Nanobody design against a thioesterase domain-containing protein

Target sequence: MIFPANLTLDTLNNLGKGSMTDFLDIKFTKIGEDYLEATMPVDSRTKQPLGLLHGGANIVLAETLGSVAATCLVDHQKQYCVGLEINANHLKSVKAGYVTGITKPIHIGKKTQVWEIKIYTDQKELSCISRITMAVIDKK

Starting nanobody, numbered sequentially along the chain: QVQLVESGGGLVRTGGSLRLSCAASGSIFGLLPIKWYRQAPGLQREWIATITGSGRVYYASSVEGRFTGSRENEETVYLYLNNLEPEDTAVYYCEVWRPAEDTDYWGQGTQVTVSS

Backbone model:
Amino acid sequence: MIFPANLTLDTLNNLGKGSMTDFLDIKFTKIGEDYLEATMPVDSRTKQPLGLLHGGANIVLAETLGSVAATCLVDHQKQYCVGLEINANHLKSVKAGYVTGITKPIHIGKKTQVWEIKIYTDQKELSCISRITMAVIDKK
Amino acid sequence: QVQLVESGGGLVRTGGSLRLSCAASGSIFGLLPIKWYRQAPGLQREWIATITGSGRVYYASSVEGRFTGSRENEETVYLYLNNLEPEDTAVYYCEVWRPAEDTDYWGQGTQVTVSS
């Protein structure tokens, strides 16, 4: 288990209260041994004008998963995390329902972390692959 | 290994109601979406509802307005079947997919029989 032993879904889902994460109804659904998982609805908040899930909404889900996972691995009294770069390839269009994202670590360093995010349709098909680089910043 | 167990099926008259439950032993699925399917004899399995971790429920058009899903907790969801008709006779299954393992879990099913 790479995450703190006392980490709960309730804690994770309260982190985003009042923010974009909450507005888009992004919900953490599982804390694994080395992964986090979350869902995001496909509705008017996340769709582009032609009625498909916006690629940018996928990226919001990916950013949320990677940044929260990275933040869970640092000492909040001494450090915080900020995103440096995210990339994504959108592989399938999504018209309705919800998507599920899962983030796993590629690299957990002292100053940087790199996380992979895979996003699946509610038909279990890979719809987006993403990678985020997080900077670990010392507090003064 | 972890099992999904459906319960609450039975014999009921037309217009009757039942409450189905889907339970996961050991609470291992977290807030993963749980899907309900049904399969009548000789037909293909039909998706009927999905209950997400946030409590949002998606319904197939064939059951919308008559069936109601809810999540009790991380271990248990319910499906309330109201105004049952003989066409609702089927084995009802719940399903959970775990993306991290690419593993699909199905229950054994619970029989619902609606008599005229």
């Amino acid at each position: 288990m790479i995450f703190p032993a006392n980490l709960t879904l309730d804690t994770l889902n309260n982190l985003g209260k009042g923010s974009m994460t909450d507005f888009l109804d992004i919900k953490f659904t599982k804390i694994g041994e080395d992964y986090l998982e979350a869902t995001m609805p496909v509705d008017s908040r996340t769709k582009q004008p032609l009625g498909l899930l916006h690629g940018g909404a996928n990226i919001v889900l990916a950013e949320t998963l990677g940044s929260v996972a990275a933040t869970c691995l640092v000492d909040h009294q001494k450090q915080y995390c900020v995103g440096l770069e995210i990339n994504a390839n959108h592989l399938k269009s999504v018209k309705a329902g919800y998507v599920t994202g899962i983030t796993k670590p590629i690299h957990i360093g002292k100053k940087t972390q790199v996380w992979e995010i895979k996003i699946y349709t509610d038909q279990k098909e890979l719809s987006c692959i993403s990678r985020i680089t997080m900077a670990v910043i010392d507090k003064k | 290994q972890v099992q999904l167990v459906e319960s609450g099926g039975g014999l009921v008259r037309t217009g009757g109601s039942l409450r189905l439950s889907c339970a996961a032993s050991g609470s291992i699925f977290g807030l993963l979406p749980i899907k309900w399917y049904r399969q009548a004899p000789g037909l293909q399995r039909e998706w009927i509802a999905t209950i997400t971790g946030s409590g949002r429920v998606y319904y197939a058009s064939s059951v919308e307005g008559r069936f109601t899903g809810s999540r009790e907790n991380e271990e248990t969801v319910y499906l309330y079947l109201n105004n049952l008709e003989p066409e609702d006779t089927a084995v009802y299954y719940c399903e959970v997919w775990r993306p991290a393992e690419d593993t699909d879990y199905w229950g054994q099913g619970t029989q619902v029989t609606v008599s005229s």

Nothing here has been measured: every structure and every effect on binding is a model's prediction.

Variant 1. The combined effect of I28F and V57I on target engagement is a predicted improvement over the starting design. Binder position 28, in CDR1, hydrogen bonds to target K30 through its backbone with either side chain. Position 57, in CDR2, has no lasting contact with the target as valine or isoleucine. These contacts do not explain the gain, and neither mutation can be credited alone. Both are carried forward.

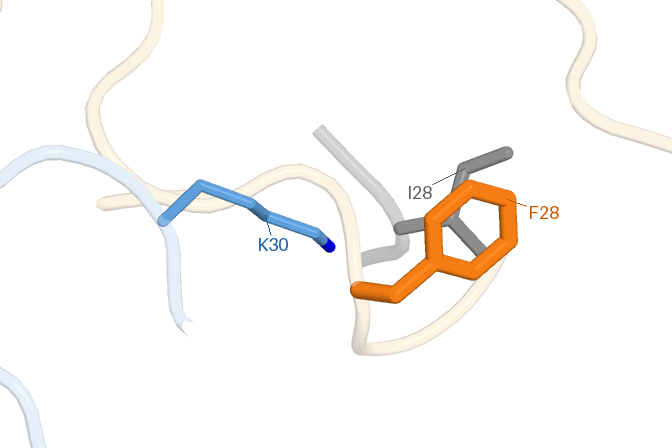
I28F beside target K30, with the old side chain in gray, the new one in orange and the target in blue. Dashes in these pictures mark polar contacts in a single prediction; only those that persist from model to model count as bonds in the text.

Variant 2. Next is A100S, which is predicted to hurt binding badly compared with the best design so far. Binder A100, in CDR3, rests against Y35 in a target loop, but with serine the model finds no reliable binding pose. The added hydroxyl may be costly to bury against an aromatic ring that a plain methyl group suits well. Alanine stays.

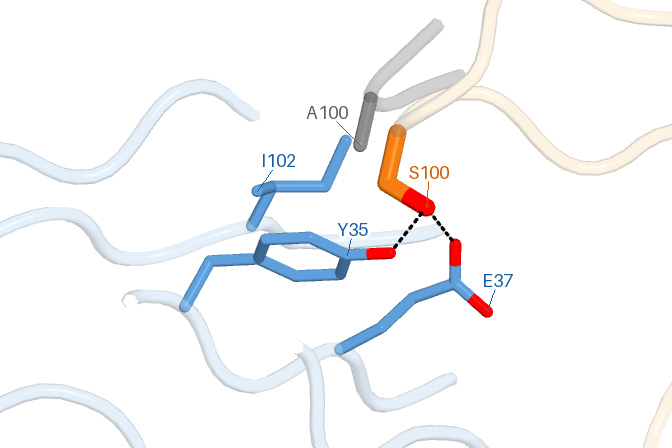
A100S with target Y35, E37 and I102.

Variant 3. F29I with L31I makes for a probable, and large, impairment in predicted binding. In CDR1, binder F29 only grazes target K30, whereas L31 packs against target L9 and T29 and forms a backbone-to-backbone hydrogen bond with T29. The double mutant cannot be placed on the target with confidence. Isoleucine branches close to the backbone and could disturb that pairing, although losing F29 could equally reshape the loop. Neither mutation is kept.

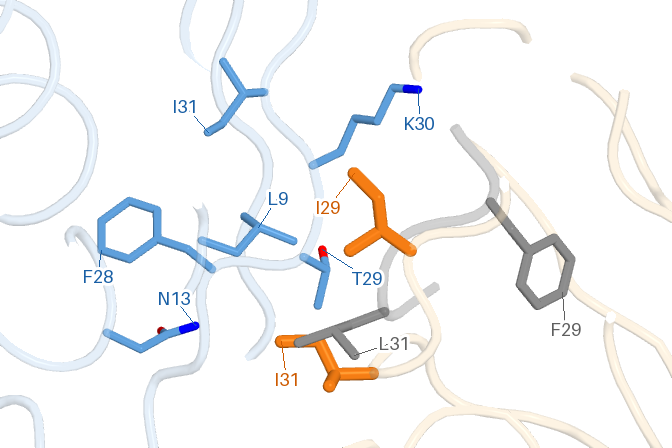
F29I and L31I near target L9, F28, T29 and K30.

Variant 4. With Y58N, the binder is expected to hold the target less tightly. Binder Y58, in CDR2, hydrogen bonds to the backbone of target G97 and packs against G97 and Y98; the shorter asparagine merely brushes G97. Farther away, binder L31 loses its contact with L9 and its backbone bond to T29, and binder R98 loses a hydrogen bond to target Y35. New contacts with target D25, D43 and D122 do not compensate. The tyrosine's ring and reach seem to steady the wider interface, and it is retained.

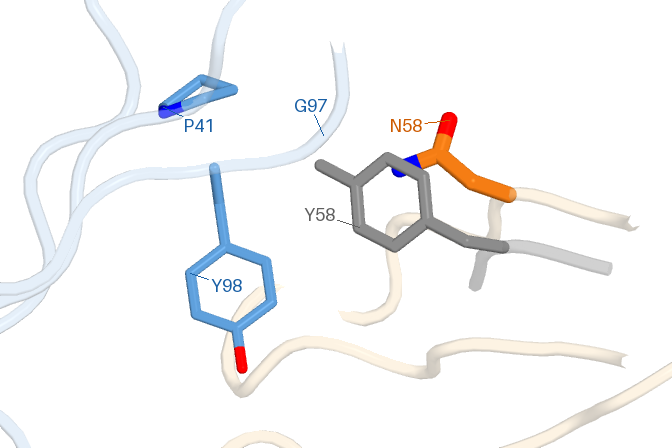
Y58N with target P41, G97 and Y98.

Variant 5. The predicted effect of L31V is reduced engagement relative to the best design so far. Valine packs against target K27 and T29, but lacks leucine's contact with L9 and the backbone bond to T29. CDR2 contacts also change: binder T52, S54 and R56 stop packing against target Y98, K27 and P41, respectively, while S54 and Y58 gain hydrogen bonds to target D25 and D43. Valine is probably too short to reach the helix carrying L9 while keeping the backbone paired. Leucine remains.

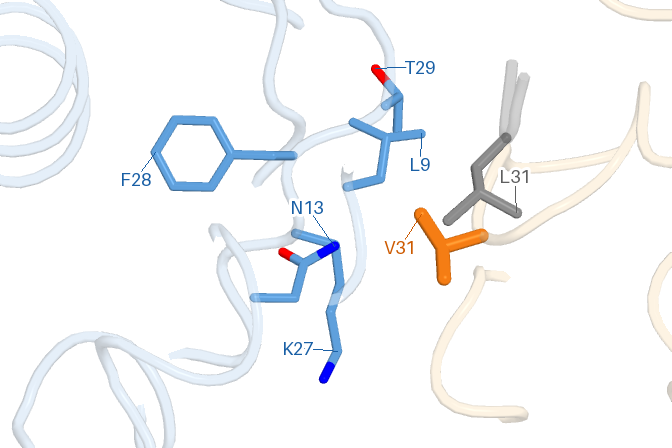
L31V with target L9, K27 and T29.

Variant 6. Now consider L32N, which is predicted to help binding greatly. Binder L32, in CDR1, makes only glancing contact with target T29 and E37. Asparagine forms a hydrogen bond to E37, and binder R98 now packs against target K30. A smaller, polar side chain plausibly suits this charged patch better than a leucine with little to pack against. This variant becomes the best design so far.

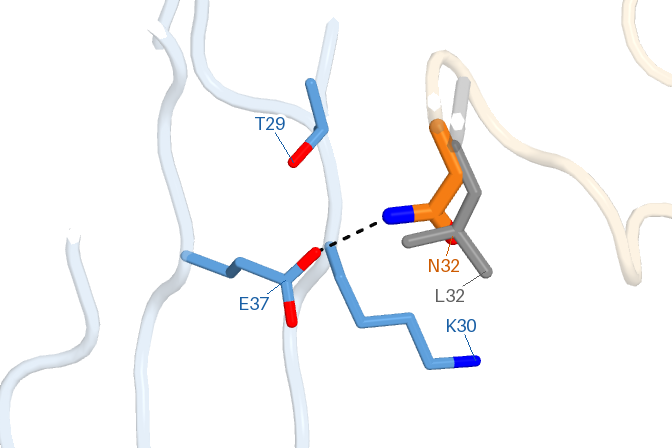
L32N with target T29, K30 and E37.

Variant 7. For L31H with R98E, the model points to a probable impairment. Histidine keeps the packing against target L9 and T29, along with the backbone bond. In CDR3, glutamate turns the like-charge pairing of binder R98 and target K30 into a salt bridge, but it also sits near the negative target E37, and binder N32 loses its hydrogen bond to that residue. The cost could come from the lost bond, the new repulsion or the histidine; this variant cannot separate them. The pair is dropped.

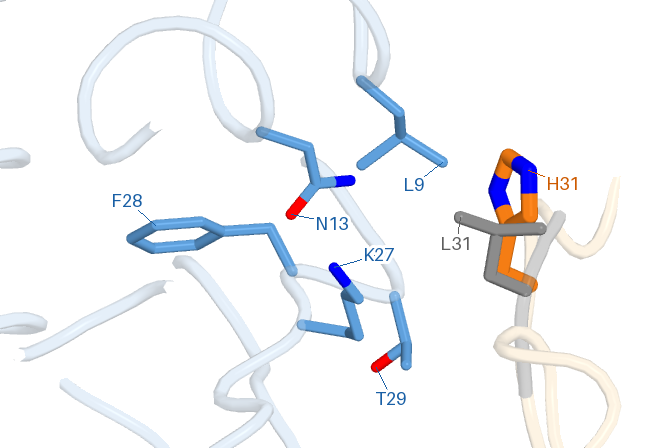
L31H with target L9, K27 and T29.

Variant 8. With T50I and W97D, the binder is predicted to bind far more weakly. Binder T50, in CDR2, lies against target Y98, and W97, in CDR3, lies against target Y120 and K124. After the two mutations, no dependable pose emerges. Trading a broad aromatic surface for a short, charged side chain is the likelier cause, though a bulkier residue at 50 could also crowd Y98. T50 and W97 both stay.

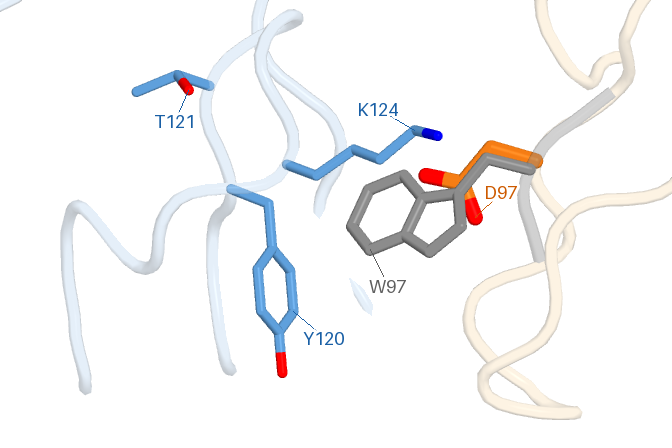
W97D, overlaid on the earlier design's pose, with target Y120, T121 and K124.

Variant 9. G30K sharply reduces predicted engagement relative to the best design so far. Binder G30, in CDR1, scarcely meets target L9 and T29. The new lysine forms a salt bridge with target D10, and CDR3 gains contacts with target E37, T100 and I102. However, binder L31 loses its backbone bond to T29, and binder T52 and Y58 both come off target Y98. Glycine may permit a loop shape that lysine cannot adopt, or the salt bridge may pull the binder out of position. Glycine is kept.

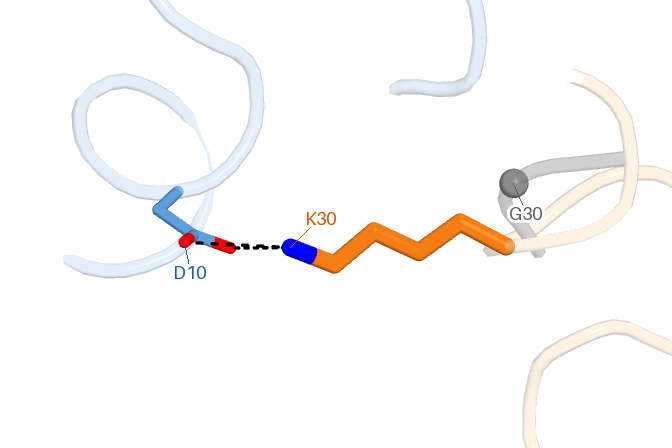
G30K and target D10, with the old binder overlaid on the new pose.

Variant 10. Turning to F28T, the prediction is that it helps binding. By this stage binder F28 only skims target K30, and threonine makes no persistent contact at all, so the contacts leave the gain unexplained. One possibility is that a small polar residue is more comfortable than a large ring in a position the target hardly covers. T28 joins the best design so far.

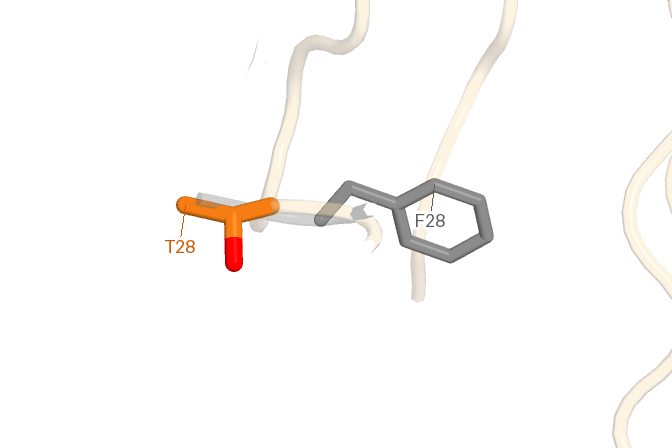
F28T, with no target residue close enough to be drawn.

Variant 11. N32A with R98E is a probable improvement in modelled binding. Alanine gives up the hydrogen bond to target E37 and just touches T29, and binder P99 loses contact with target I102. Binder E98 packs against target K30 and forms a salt bridge with it, replacing arginine's repulsion, though it remains close to the like-charged E37. In variant 7, N32 had already lost its bond when E98 was present, so alanine may sacrifice little here. The gain belongs to the pair, and both are carried forward.

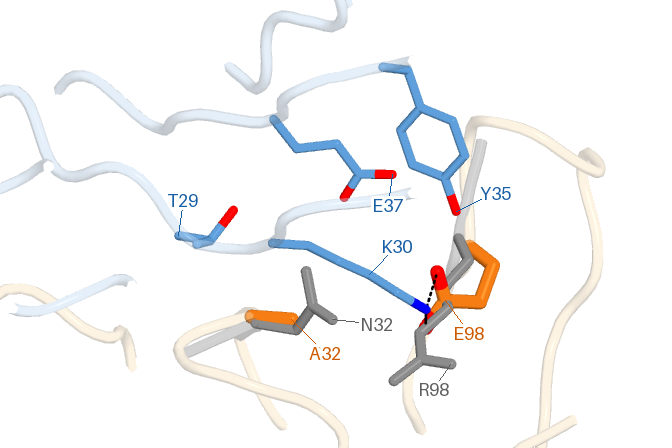
N32A and R98E with target T29, K30, Y35 and E37.

Variant 12. With L31H alone, the binder may well bind less tightly, according to the model. Histidine preserves the packing against target L9 and T29 and the backbone bond, and even adds contact with target K27. No lost contact accounts for the decline, but a polar ring may match L9 less well than leucine's aliphatic side chain does. This suggests that histidine also contributed to the loss in variant 7. L31 stays.

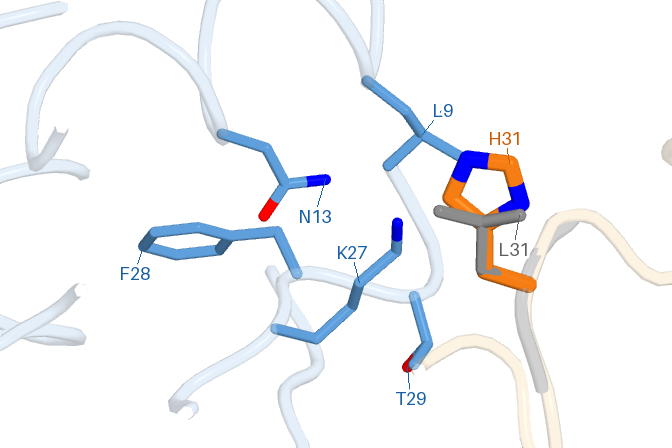
L31H with target L9, K27, F28 and T29.

Variant 13. The computed effect of S54R is weaker engagement than in the best design so far. Binder S54, in CDR2, hydrogen bonds to D25 in a target loop. Arginine instead forms a salt bridge with target D10, while binder R56 and E98 gain packing against target D43 and Y35. A short hydrogen bond may be worth more here than a salt bridge at the end of a long, flexible side chain. Serine is retained.

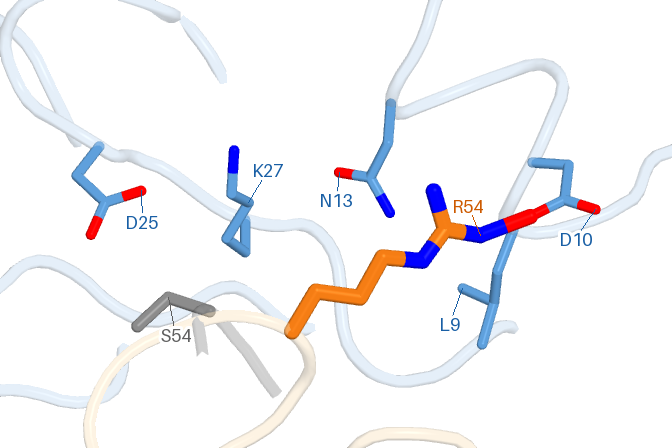
S54R with target D10, D25 and K27.

Variant 14. Consider F29H with P99D, a pair predicted to hurt binding severely. Binder F29 has only marginal contact with target T29, and P99, in CDR3, packs against target E37. The model cannot settle on a convincing complex for this variant. Aspartate would remove proline's rigidity and put another negative charge by E37. F29 was also replaced in variant 3, with a similar result, so it may support CDR1, but neither variant isolates it. Both mutations are discarded.

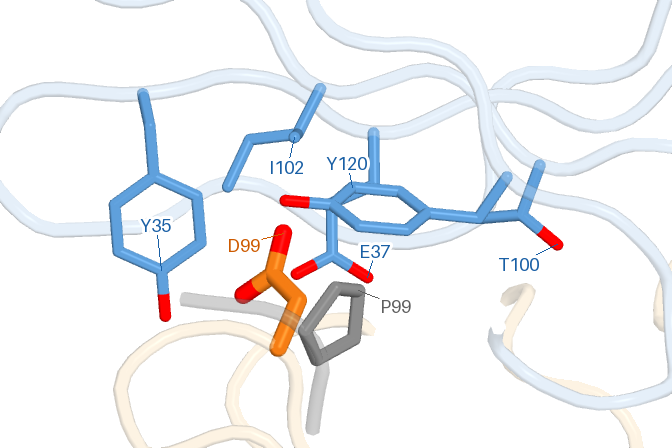
P99D, overlaid on the earlier design's pose, with target Y35, E37 and Y120.

Variant 15. D104Q is probably a wash for predicted binding. Binder D104, in CDR3, forms a salt bridge with target K124; glutamine only packs against that lysine, and binder K35 now lies near K124's like charge. Binder E95 also pairs with K124, which may make the second salt bridge dispensable. With no clear gain, D104 stays.

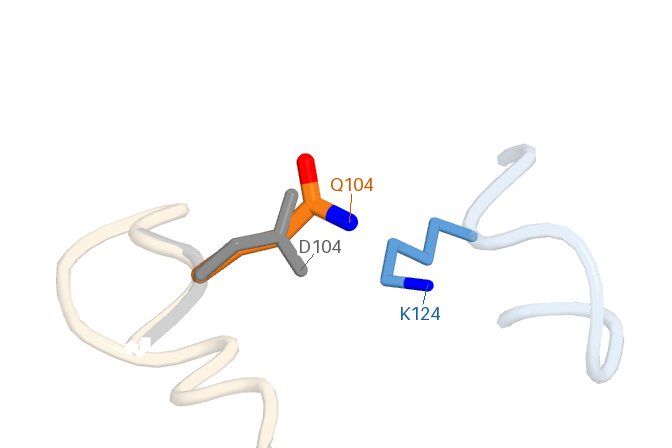
D104Q with target K124.

The best design overall is variant 11, which differs from the start by I28T, L32A, V57I and R98E. Its predicted binding is far better than the starting design's, and its interface is modelled with confidence.

Final sequence: QVQLVESGGGLVRTGGSLRLSCAASGSTFGLAPIKWYRQAPGLQREWIATITGSGRIYYASSVEGRFTGSRENEETVYLYLNNLEPEDTAVYYCEVWEPAEDTDYWGQGTQVTVSS

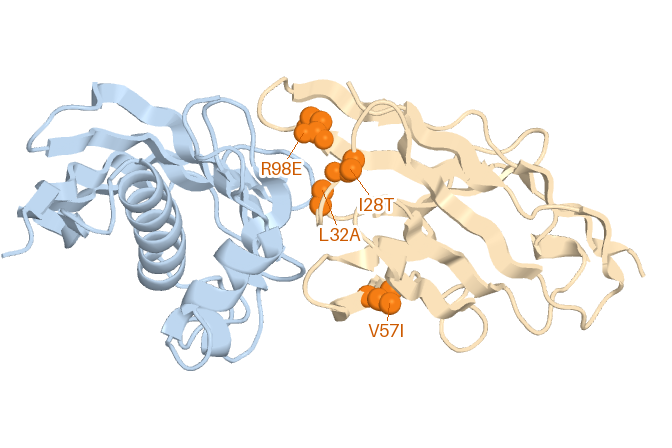
The final complex, with the target in pale blue, the binder in pale orange and the side chains that differ from the start as orange spheres.

The predictions favor a binder that pairs its backbone with target T29 and covers target Y98. Leucine is preferred at binder position 31, where it also reaches target L9. Binder P33, T50, T52 and Y58 surround Y98, with the tyrosine at 58 also bonding to the backbone of target G97, and serine at 54 supplies a short hydrogen bond to target D25. In CDR3, the favored design places W97 against target Y120 and K124, proline at 99 against E37 and alanine at 100 against Y35.

Around target K30 and E37, the predictions favor either asparagine at binder 32 with arginine at 98 or, better, alanine at 32 with glutamate at 98. Threonine is preferred to phenylalanine at binder 28. Target K124 pairs with binder E95 and D104, though the charge at 104 appears optional, and binder K35 bonds to the backbone of target D122.

The predictions argue against valine or histidine at binder 31, asparagine at 58, serine at 100, and long basic residues at 30 or 54, both of which reach target D10 yet fare worse. Replacing binder F29, T50, W97 or P99 looks risky, although each was changed only alongside another mutation.